# Editing an antibody Fv against an NAD-dependent epimerase/dehydratase

The target is an NAD-dependent epimerase/dehydratase from *Segatella copri*: MLVSFGSYFEIGENSENRSFSENDLLLSMRRVPNAYCISKRLLSRYFSSVSDKASFLHFILPTIYSEYEDQNRLIPYMLRAIKNGEKLSFTSGEQVRQYLYVDEVPKIIEEAIDRHIPSGIYNIEGNETLSVKQIVCKLLEAYGIQPDVGMFGTAQRQDEGMKILRLDGSKLNSLIDHYCNHTILSVLGKYESFIRQT

Starting Fv, with heavy (HC) and light (LC) chains each numbered sequentially: VH: EVQLLESGGGLVQPGGSLRLSCAASGFTFSNYTMSWVRQAPGKGLEWVSVISWDGDQTYYADSVKGRFTISRDNSKNTLYLQMNSLRAEDTAVYYCTTRKLRLNGDAKGYWGQGTLVTVSS VL: DIVMTQSPLSLPVTPGEPASISCRSSQSLLNFFGRNYLDWYLQKPGQSPQLLIYLASKRASGVPDRFSGSGSGTDFTLKISRVEAEDVGVYYCMQLTKYPFTFGQGTKLEIK

This is the structural model for those sequences.
């Protein structure tokens, strides 16, 4: 049994308020931003082409977050800025992404294996669909700081391309009963504990 | 210059309802988290409720949870408090207030003049 | 809930002399970043409250430098170095670390 991962960035450029199924992702002709995303798209399409010949589970991930993530990612960046009193500046903050806490992923995979789900490609739908602005504001309010209007750009940028990225996870969700227990706010204590230990 | 003007107070029987309003002017209302604070006659201050600048997050004191609903309309620069199932202990002057703590450590705060709510049979 | 306890509850002061008000919390007000989310407010007779001190020790805009706040964790103090007649009123501490936010009982400062 091979387990592999794709990324919902394989969808490519999108401003439609919709969710994308596995087939929508695999058939997308939308532009992707870089070679990494191209290679992920090719890998997912390779697994689609050999689905009758190999035993595999290929999971398409939304945005995964963790207290161990790169310090330049949004949540660690925000915590550092709050700690140091640094001025924050974002372009628009209107991008919408789907989020899932890292610890949910192995639980989902374990249940998928235990239930002997068919070989194939499966979206893992995150339990929070949020804009950057919404996450920034939630984090600031959790620490008693009100955002300034000047944190976000003066106009929305139509040329950012990937404005809204959301997975439809109904295929996997019909086969497993996993319930996500974590939200960004609920795991702030884990980020805090990690920072104290380092 | 900055004004917070509460209205909608008055006399109401126990079990009744009132809706308080707070009209804001002289500042960019949509940048501020807004609160209600009350003061029973001759007593101290009691925090009642808060709503985030975009309305996404609300919190309540235990004494009013489930009976009171805070809301805002940023297009009208107005804060609201819907008070249901009123009790005698809800009798107080209700203040509309705000406190903005900026990331750089600067803060501002404004208070209205208050509106009296009397709950009496 | 975090209980805020002020002392004294009544504080008669001779004009020109210092005054000190204590506020204690039932739990630490330090957040992860080492900030104490404690405000001091003054309610002058017949007026709405006004912010004096935030983050335990920072003066709000327009507050005279005779007002100072200090303390950390559970013990906080507001000091007035030289009381003036305009300083009469009721002083409240308020914690903003954990919902529900709570006030102290108030300290009435009077000129004797």
């Amino acid at each position: 049994m091979l387990v592999s991962f794709g990324s919902y960035f394989e969808i490519g450029e999108n401003s439609e308020n919709r969710s994308f199924s596995e087939n929508d992702l695999l058939l997308s002709m939308r532009r992707v931003p870089n070679a990494y995303c191209i290679s992920k798209r090719l890998l997912s399409r390779y697994f689609s082409s050999v689905s009758d010949k190999a035993s595999f589970l290929h999971f398409i991930l939304p945005t995964i977050y963790s207290e161990y993530e790169d310090q330049n990612r949004l949540i660690p960046y925000m915590l550092r800025a709050i700690k140091n009193g640094e001025k924050l500046s974002f372009t628009s903050g209107e991008q919408v992404r789907q989020y899932l806490y890292v610890d949910e992923v192995p639980k989902i995979i374990e249940e998928a294996i235990d239930r002997h789900i068919p070989s194939g490609i499966y979206n893992i739908e995150g339990n929070e669909t949020l804009s950057v602005k919404q996450i920034v504001c939630k984090l600031l309010e959790a620490y008693g700081i009100q955002p300034d209007v000047g944190m976000f750009g003066t106009a929305q940028r139509q040329d950012e391309g990937m404005k809204i990225l959301r997975l439809d996870g109904s295929k996997l969700n019909s086969l497993i009963d996993h319930y996500c227990n974590h939200t960004i706010l609920s795991v702030l204590g884990k980020y805090e504990s990690f920072i104290r230990q380092t | 210059e900055v004004q917070l003007l509460e209205s909608g107070g008055g006399l109401v029987q126990p079990g009744g309802s009132l809706r308080l309003s707070c009209a804001a002017s002289g500042f960019t209302f949509s940048n501020y988290t807004m609160s209600w604070v009350r003061q029973a006659p001759g007593k101290g201050l009691e925090w009642v409720s808060v709503i985030s600048w975009d309305g996404d997050q609300t919190y309540y004191a235990d004494s009013v949870k489930g009976r009171f609903t805070i809301s805002r309309d940023n297009s009208k620069n107005t804060l609201y408090l819907q008070m249901n199932s009123l009790r005698a202990e809800d009798t107080a002057v209700y203040y509309c207030t705000t406190r903005k703590l900026r990331l750089n450590g600067d803060a501002k705060g404004y208070w209205g003049q208050g509106t009296l709510v009397t709950v009496s049979s | 809930d975090i209980v805020m306890t002020q002392s004294p509850l009544s504080l008669p002061v001779t004009p020109g002399e210092p005054a000190s008000i204590s506020c204690r919390s039932s739990q630490s007000l330090l957040n992860f970043f080492g900030r104490n989310y404690l405000d001091w407010y003054l309610q002058k007779p017949g007026q709405s409250p006004q912010l004096l001190i935030y983050l335990a020790s920072k003066r709000a805009s327009g507050v005279p430098d005779r007002f100072s706040g200090s303390g950390s964790g559970t013990d906080f103090t507001l000091k007035i170095s030289r009381v003036e007649a305009e300083d009469v009123g009721v002083y409240y501490c308020m914690q903003l670390t954990k919902y529900p936010f709570t006030f102290g009982q108030g300290t009435k400062l009077e000129i004797k």

Every structure and binding outcome here is computed rather than measured.

## HC L101V + N104Y

HC Leu101 rests against target Gly144, and its backbone hydrogen-bonds to that of Gln146. HC Asn104 only grazes target Gly85. Scoring L101V + N104Y predicts poorer binding than the starting design, which remains the baseline. No reliable pose emerges, and this candidate cannot separate the effects of its edits.

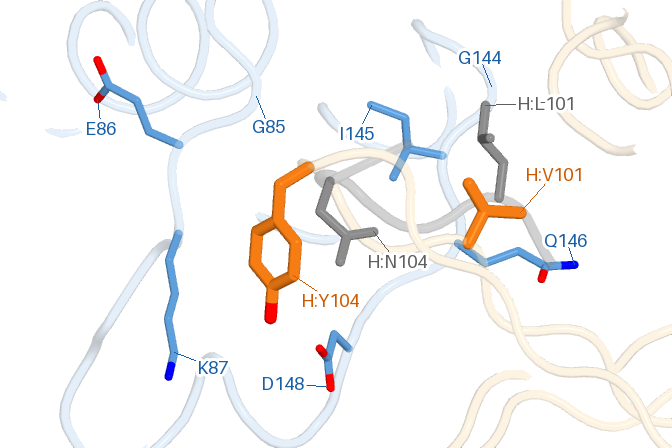
HC L101V + N104Y near target Gly85, Lys87, Gly144 and Gln146, with old side chains gray, new ones orange and target residues blue. Throughout, dashed lines are the polar contacts of just the one model drawn; the text goes by what most predictions agree on, which may be fewer bonds.

## LC F33Y + R35V

LC Phe33 lies against target Leu79, Ile82, Lys83 and Tyr143, while LC Arg35 hydrogen-bonds to the Ile82 backbone. The binder with F33Y + R35V is expected to bind less avidly than the baseline. Its placement is uncertain, but tyrosine may bring a hydroxyl into a largely nonpolar patch, and valine's side chain cannot replace arginine's hydrogen bond.

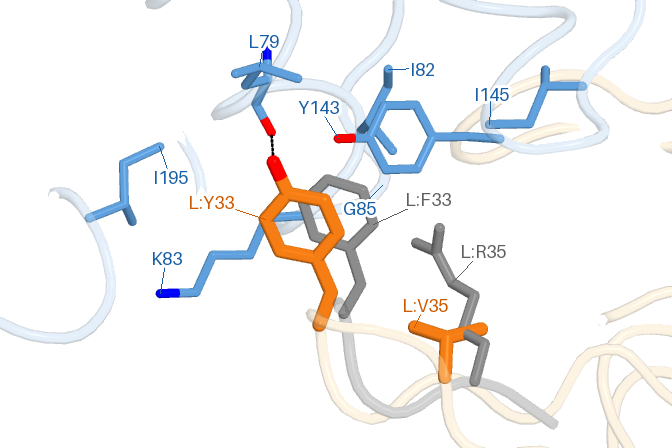
LC F33Y + R35V beside target Leu79, Ile82, Lys83 and Tyr143.

## HC R99T + LC Y37S

HC Arg99 brushes target Gly144 and Gln146. LC Tyr37 contacts target Tyr143 and Gly144 and hydrogen-bonds to the Tyr143 backbone. Versus the baseline, the R99T + Y37S variant is predicted to be the weaker binder. The new contacts are unresolved, so the cause could lie with either edit.

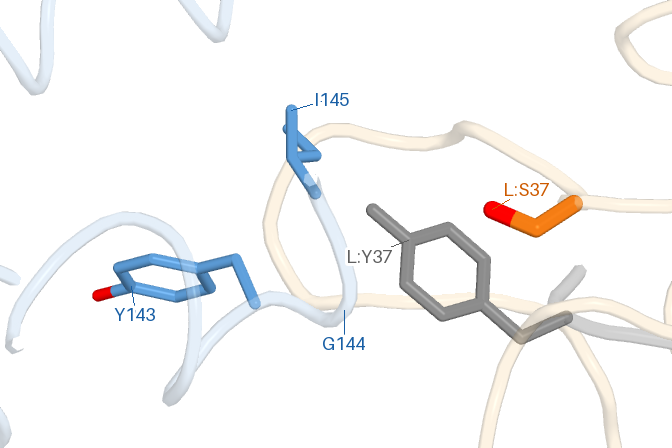
LC Y37S with target Tyr143, Gly144 and Ile145.

## LC F33S + R35Q

LC Phe33 covers the patch around target Ile82, whose backbone accepts a hydrogen bond from LC Arg35. F33S + R35Q is computed to disfavor binding. There is no dependable structure, though serine plausibly leaves bare the nonpolar surface that the ring covers.

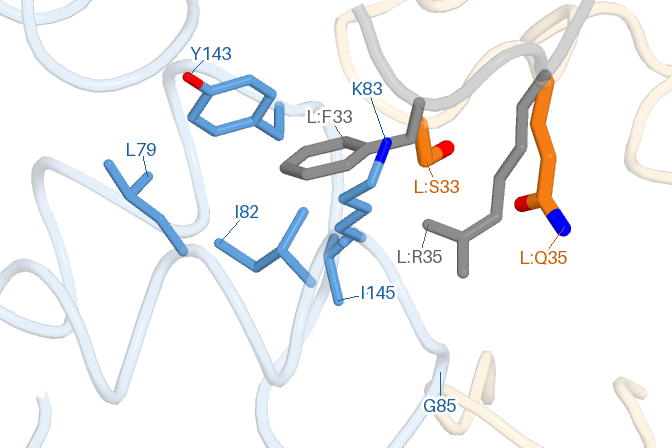
LC F33S + R35Q near target Leu79, Ile82, Lys83 and Tyr143.

## HC L101V

This candidate changes only HC Leu101, the neighbor of target Gly144 and Gln146. Predicted affinity for the L101V variant goes down, and the starting design stays the baseline. No trustworthy pose shows why. Valine branches closer to the backbone than leucine and may suit the loop poorly in these surroundings.

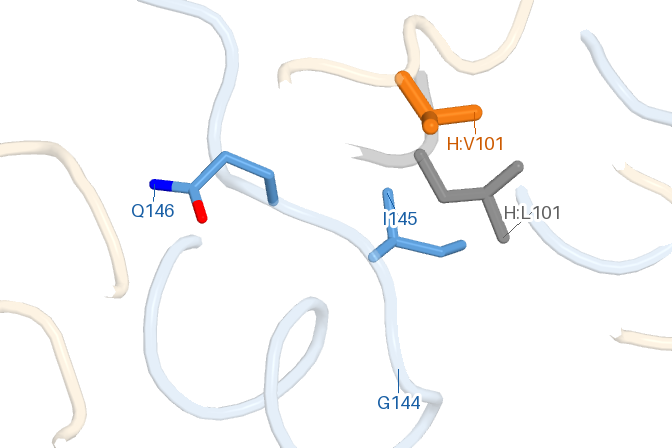
HC L101V beside target Gly144, Ile145 and Gln146.

## HC N31L + T33L + W53F + N104Y

HC Trp53 leans on target Lys133 and Cys137. The others make only glancing contact with the target: HC Asn31 with Gln146, Pro147 and Val149, HC Thr33 with Glu141 and Gln146, and HC Asn104 with Gly85. In terms of predicted binding, this candidate is a large improvement and becomes the baseline.

HC Leu31 now meets target Pro147, HC Leu33 meets Glu141, and HC Tyr104 meets Lys87. HC Phe53 settles against target Cys137, Lys138 and Glu141, with a backbone hydrogen bond to Glu141. Elsewhere, HC Asp54 gains a salt bridge to target Lys138 and HC Gln57 reaches Leu185, while LC Tyr37 loses its packing against Gly144. The smaller ring may let its loop seat better on the target helix while the larger side chains fill gaps, but no single edit can take the credit.

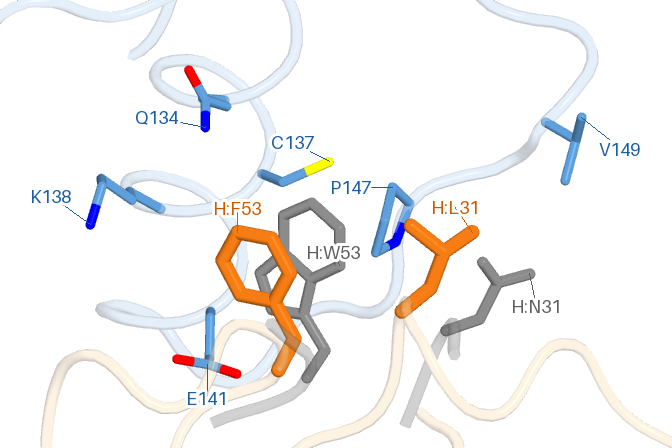
HC W53F + N31L near target Cys137, Lys138, Glu141 and Pro147, with the old binder laid onto the new pose.

## HC K100Q

HC Lys100 lies along target Gln146. Scoring K100Q predicts poorer binding than the new baseline. Gln100 keeps only a faint contact there, and HC Arg102 loses its salt bridge to target Asp148. The cost may therefore come partly from disturbing a neighbor in the loop.

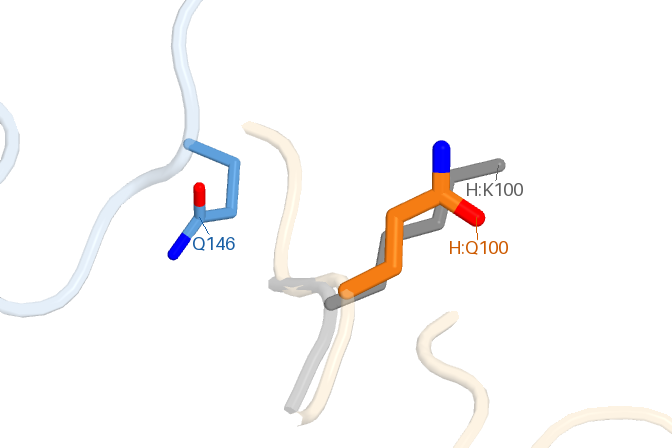
HC K100Q beside target Gln146.

## HC F53L + R99N + L103Q + LC F32W

HC Phe53 sits on the target helix bearing Cys137, HC Arg99 skims target Gly144 and Gln146, and HC Leu103 nestles among target Ile82, Gly85, Leu88 and Ile145. LC Phe32 contacts target Glu192, Ile195 and Arg196. The binder with these edits is expected to bind far less avidly than the baseline. It cannot be placed reliably. Polar glutamine in a nonpolar pocket is one suspect, along with the altered aromatic contacts.

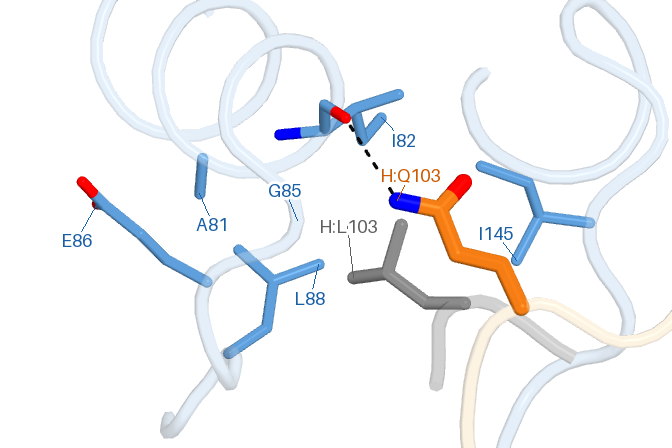
HC L103Q among target Ile82, Gly85, Leu88 and Ile145.

## HC L31W + S52E + L103V + LC F33I

HC Leu31 contacts target Pro147, and HC Ser52 just reaches target Glu141. HC Leu103 and LC Phe33 cover adjoining surfaces around target Ile82. Versus the baseline, this variant is predicted to be much the weaker binder. Without a credible pose, the reasons are conjecture: HC Glu52 may repel target Glu141, and valine and isoleucine may cover the nonpolar surfaces less fully.

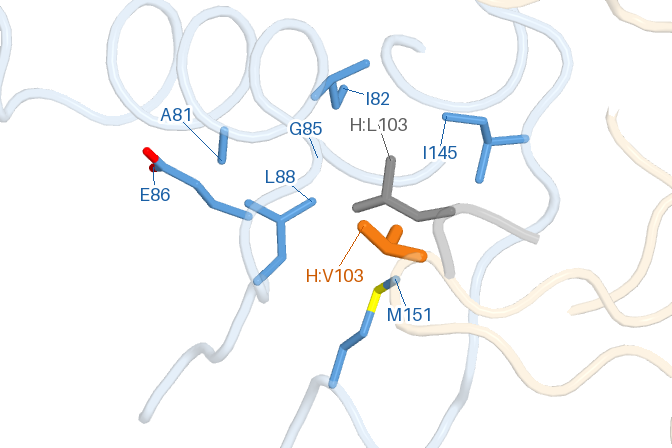
HC L103V with target Ile82, Leu88, Ile145 and Met151.

## HC D54Y + LC Y37Q

HC Asp54 forms a salt bridge with target Lys138, and LC Tyr37 touches target Tyr143 and hydrogen-bonds to its backbone. D54Y + Y37Q is computed to disfavor binding strongly.

HC Tyr54 trades the salt bridge for packing against target Gln134 and Cys137, and LC Gln37 hardly reaches Tyr143. HC Phe53 exchanges contact with target Lys138 for Pro147, HC Gln57 leaves Leu185, and LC Phe32 picks up Lys83. The added packing apparently cannot repay the losses, among which the charge pair is a likely but unisolated cause.

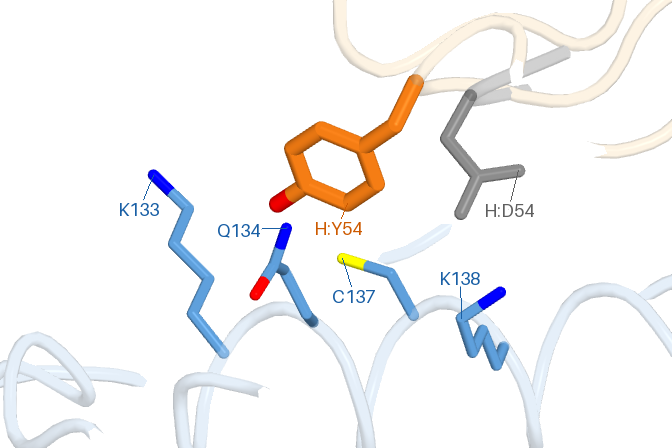
HC D54Y near target Lys133, Gln134, Cys137 and Lys138.

## LC Y37M

Here only LC Tyr37 changes, the residue that lies against target Tyr143 and bonds to its backbone. Predicted affinity for the Y37M variant goes up, and the edit joins the baseline.

Met37 only grazes Tyr143 and lacks the hydrogen bond, so the contacts do not explain the gain. That bond appears dispensable here, which casts more suspicion on D54Y in the previous candidate, although glutamine and methionine need not behave alike.

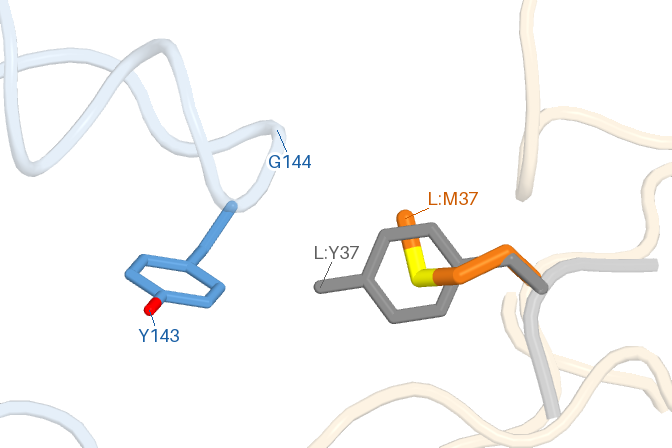
LC Y37M beside target Tyr143 and Gly144.

## HC Y32R + F53M + D56G + L103D

HC Tyr32 contacts target Gln146, HC Phe53 covers target Cys137, Lys138 and Glu141, and HC Asp56 pairs with Lys138. HC Leu103 touches target Ile82, Leu88 and Ile145. In terms of predicted binding, this candidate is a large step backward from the baseline. Its pose is unresolved, but removing aromatic rings, deleting a salt bridge and placing a charge among nonpolar residues could each contribute.

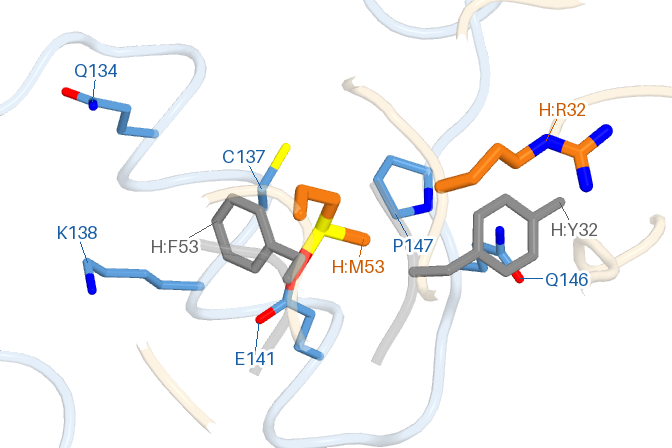
HC F53M + Y32R near target Cys137, Lys138, Glu141 and Gln146.

## HC K100Q + L101V

In the current baseline, HC Lys100 only brushes target Gln146, while HC Leu101 bonds to it backbone to backbone. Scoring K100Q + L101V predicts better binding, and both edits carry forward.

HC Gln100 lies against Gln146, HC Val101 preserves the backbone bond, and HC Arg99 gains a hydrogen bond to the target Gly144 backbone. Each edit alone lowers predicted binding on an earlier baseline. They may reshape the loop jointly, or the intervening edits may change what fits.

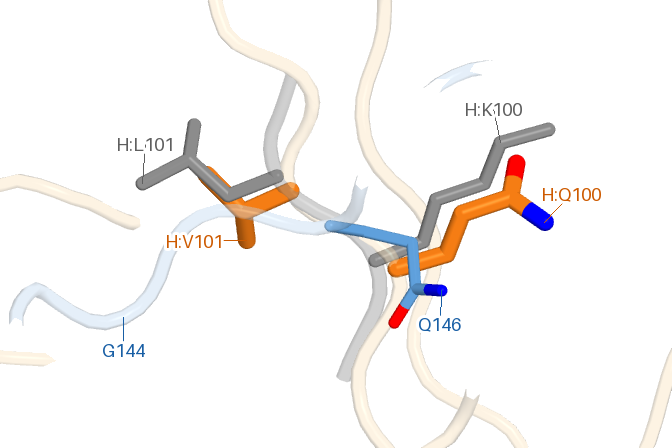
HC K100Q + L101V with target Gly144 and Gln146.

## HC L31D + L33T + S52N + V101L

HC Leu31 and Val101 now both hydrogen-bond to target Gln146 through their backbones. HC Leu33 presses on target Glu141, which HC Ser52 lightly touches. Together, these edits are computed to disfavor binding relative to the baseline.

Yet HC Asp31 forms a salt bridge with target Lys133, HC Thr33 hydrogen-bonds to Glu141, and HC Asn52 contacts it. HC Leu101 retains its bond, while the HC Leu103 backbone gains bonds to target Gln146 and Asp148, and that of HC Tyr104 to Asp148. These contacts do not account for the decline; perhaps the polar groups fail to repay the cost of shedding water.

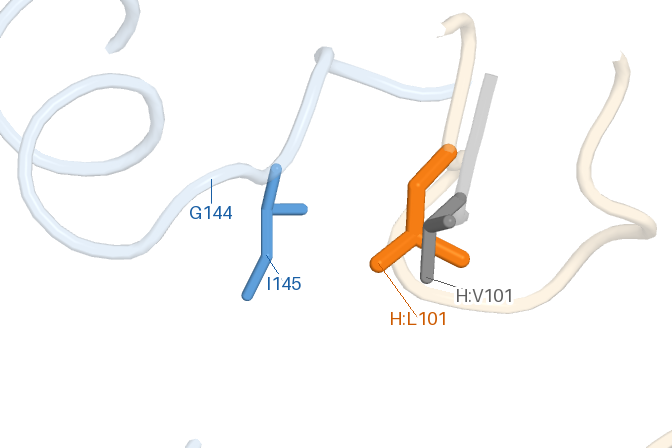
HC V101L beside target Gly144 and Ile145.

## HC D54Y + V101N + R102Y + L103M

HC Asp54 pairs with target Lys138, HC Val101 bonds to Gln146, and HC Leu103 rests on Ile145. HC Arg102 pairs with target Asp148 and hydrogen-bonds to the Pro147 backbone. Predicted affinity for this variant falls sharply, so the baseline stands. No reliable complex is obtained, but the tyrosines cannot form the salt bridges they replace, which is a plausible cause.

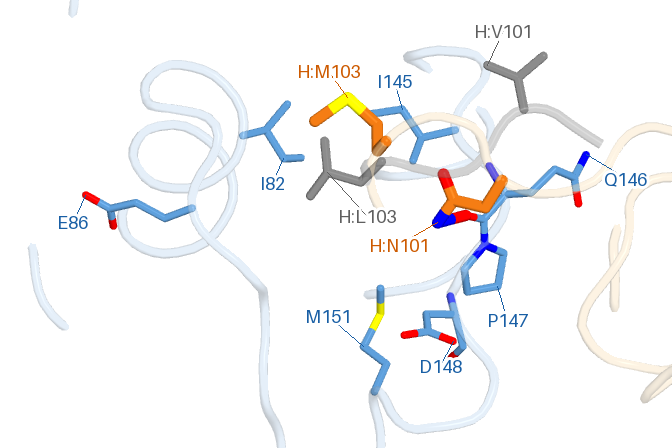
HC L103M + V101N near target Ile145, Gln146, Pro147 and Asp148.

## What the predictions favor

The best design carries HC N31L + T33L + W53F + K100Q + L101V + N104Y and LC Y37M, and is predicted to bind far better than the start.

Its sequence: VH: EVQLLESGGGLVQPGGSLRLSCAASGFTFSLYLMSWVRQAPGKGLEWVSVISFDGDQTYYADSVKGRFTISRDNSKNTLYLQMNSLRAEDTAVYYCTTRQVRLYGDAKGYWGQGTLVTVSS VL: DIVMTQSPLSLPVTPGEPASISCRSSQSLLNFFGRNMLDWYLQKPGQSPQLLIYLASKRASGVPDRFSGSGSGTDFTLKISRVEAEDVGVYYCMQLTKYPFTFGQGTKLEIK

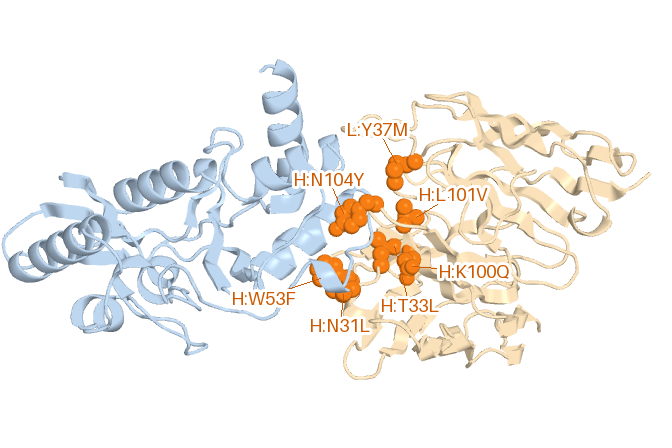
The whole final complex, with the target pale blue, the binder pale orange and side chains that differ from the start as orange spheres.

On the target helix spanning Cys137 to Glu141, the predictions favor nonpolar packing from HC Phe53 and Leu33, with acidic HC Asp54 and Asp56 facing Lys138. Along the target loop from Gly144 to Asp148, they favor hydrogen bonds from HC Arg99 and the backbones of HC Leu31 and Val101, packing from HC Tyr32 and Gln100, and a positive HC Arg102 opposite Asp148. HC Gln100 and Val101 are supported only as a pair, in the later background.

The nonpolar patches appear to suit HC Leu103 at target Ile145, LC Phe33 around Ile82, and LC Phe32 at Ile195. At LC position 37, methionine is favored over tyrosine despite making less contact.

The predictions argue against shrinking these nonpolar anchors or making them polar, removing the salt bridges to target Lys138 and Asp148, and trading HC Leu31 and Leu33 for polar contacts. Those warnings rest on combined edits, so the share due to any one position remains uncertain.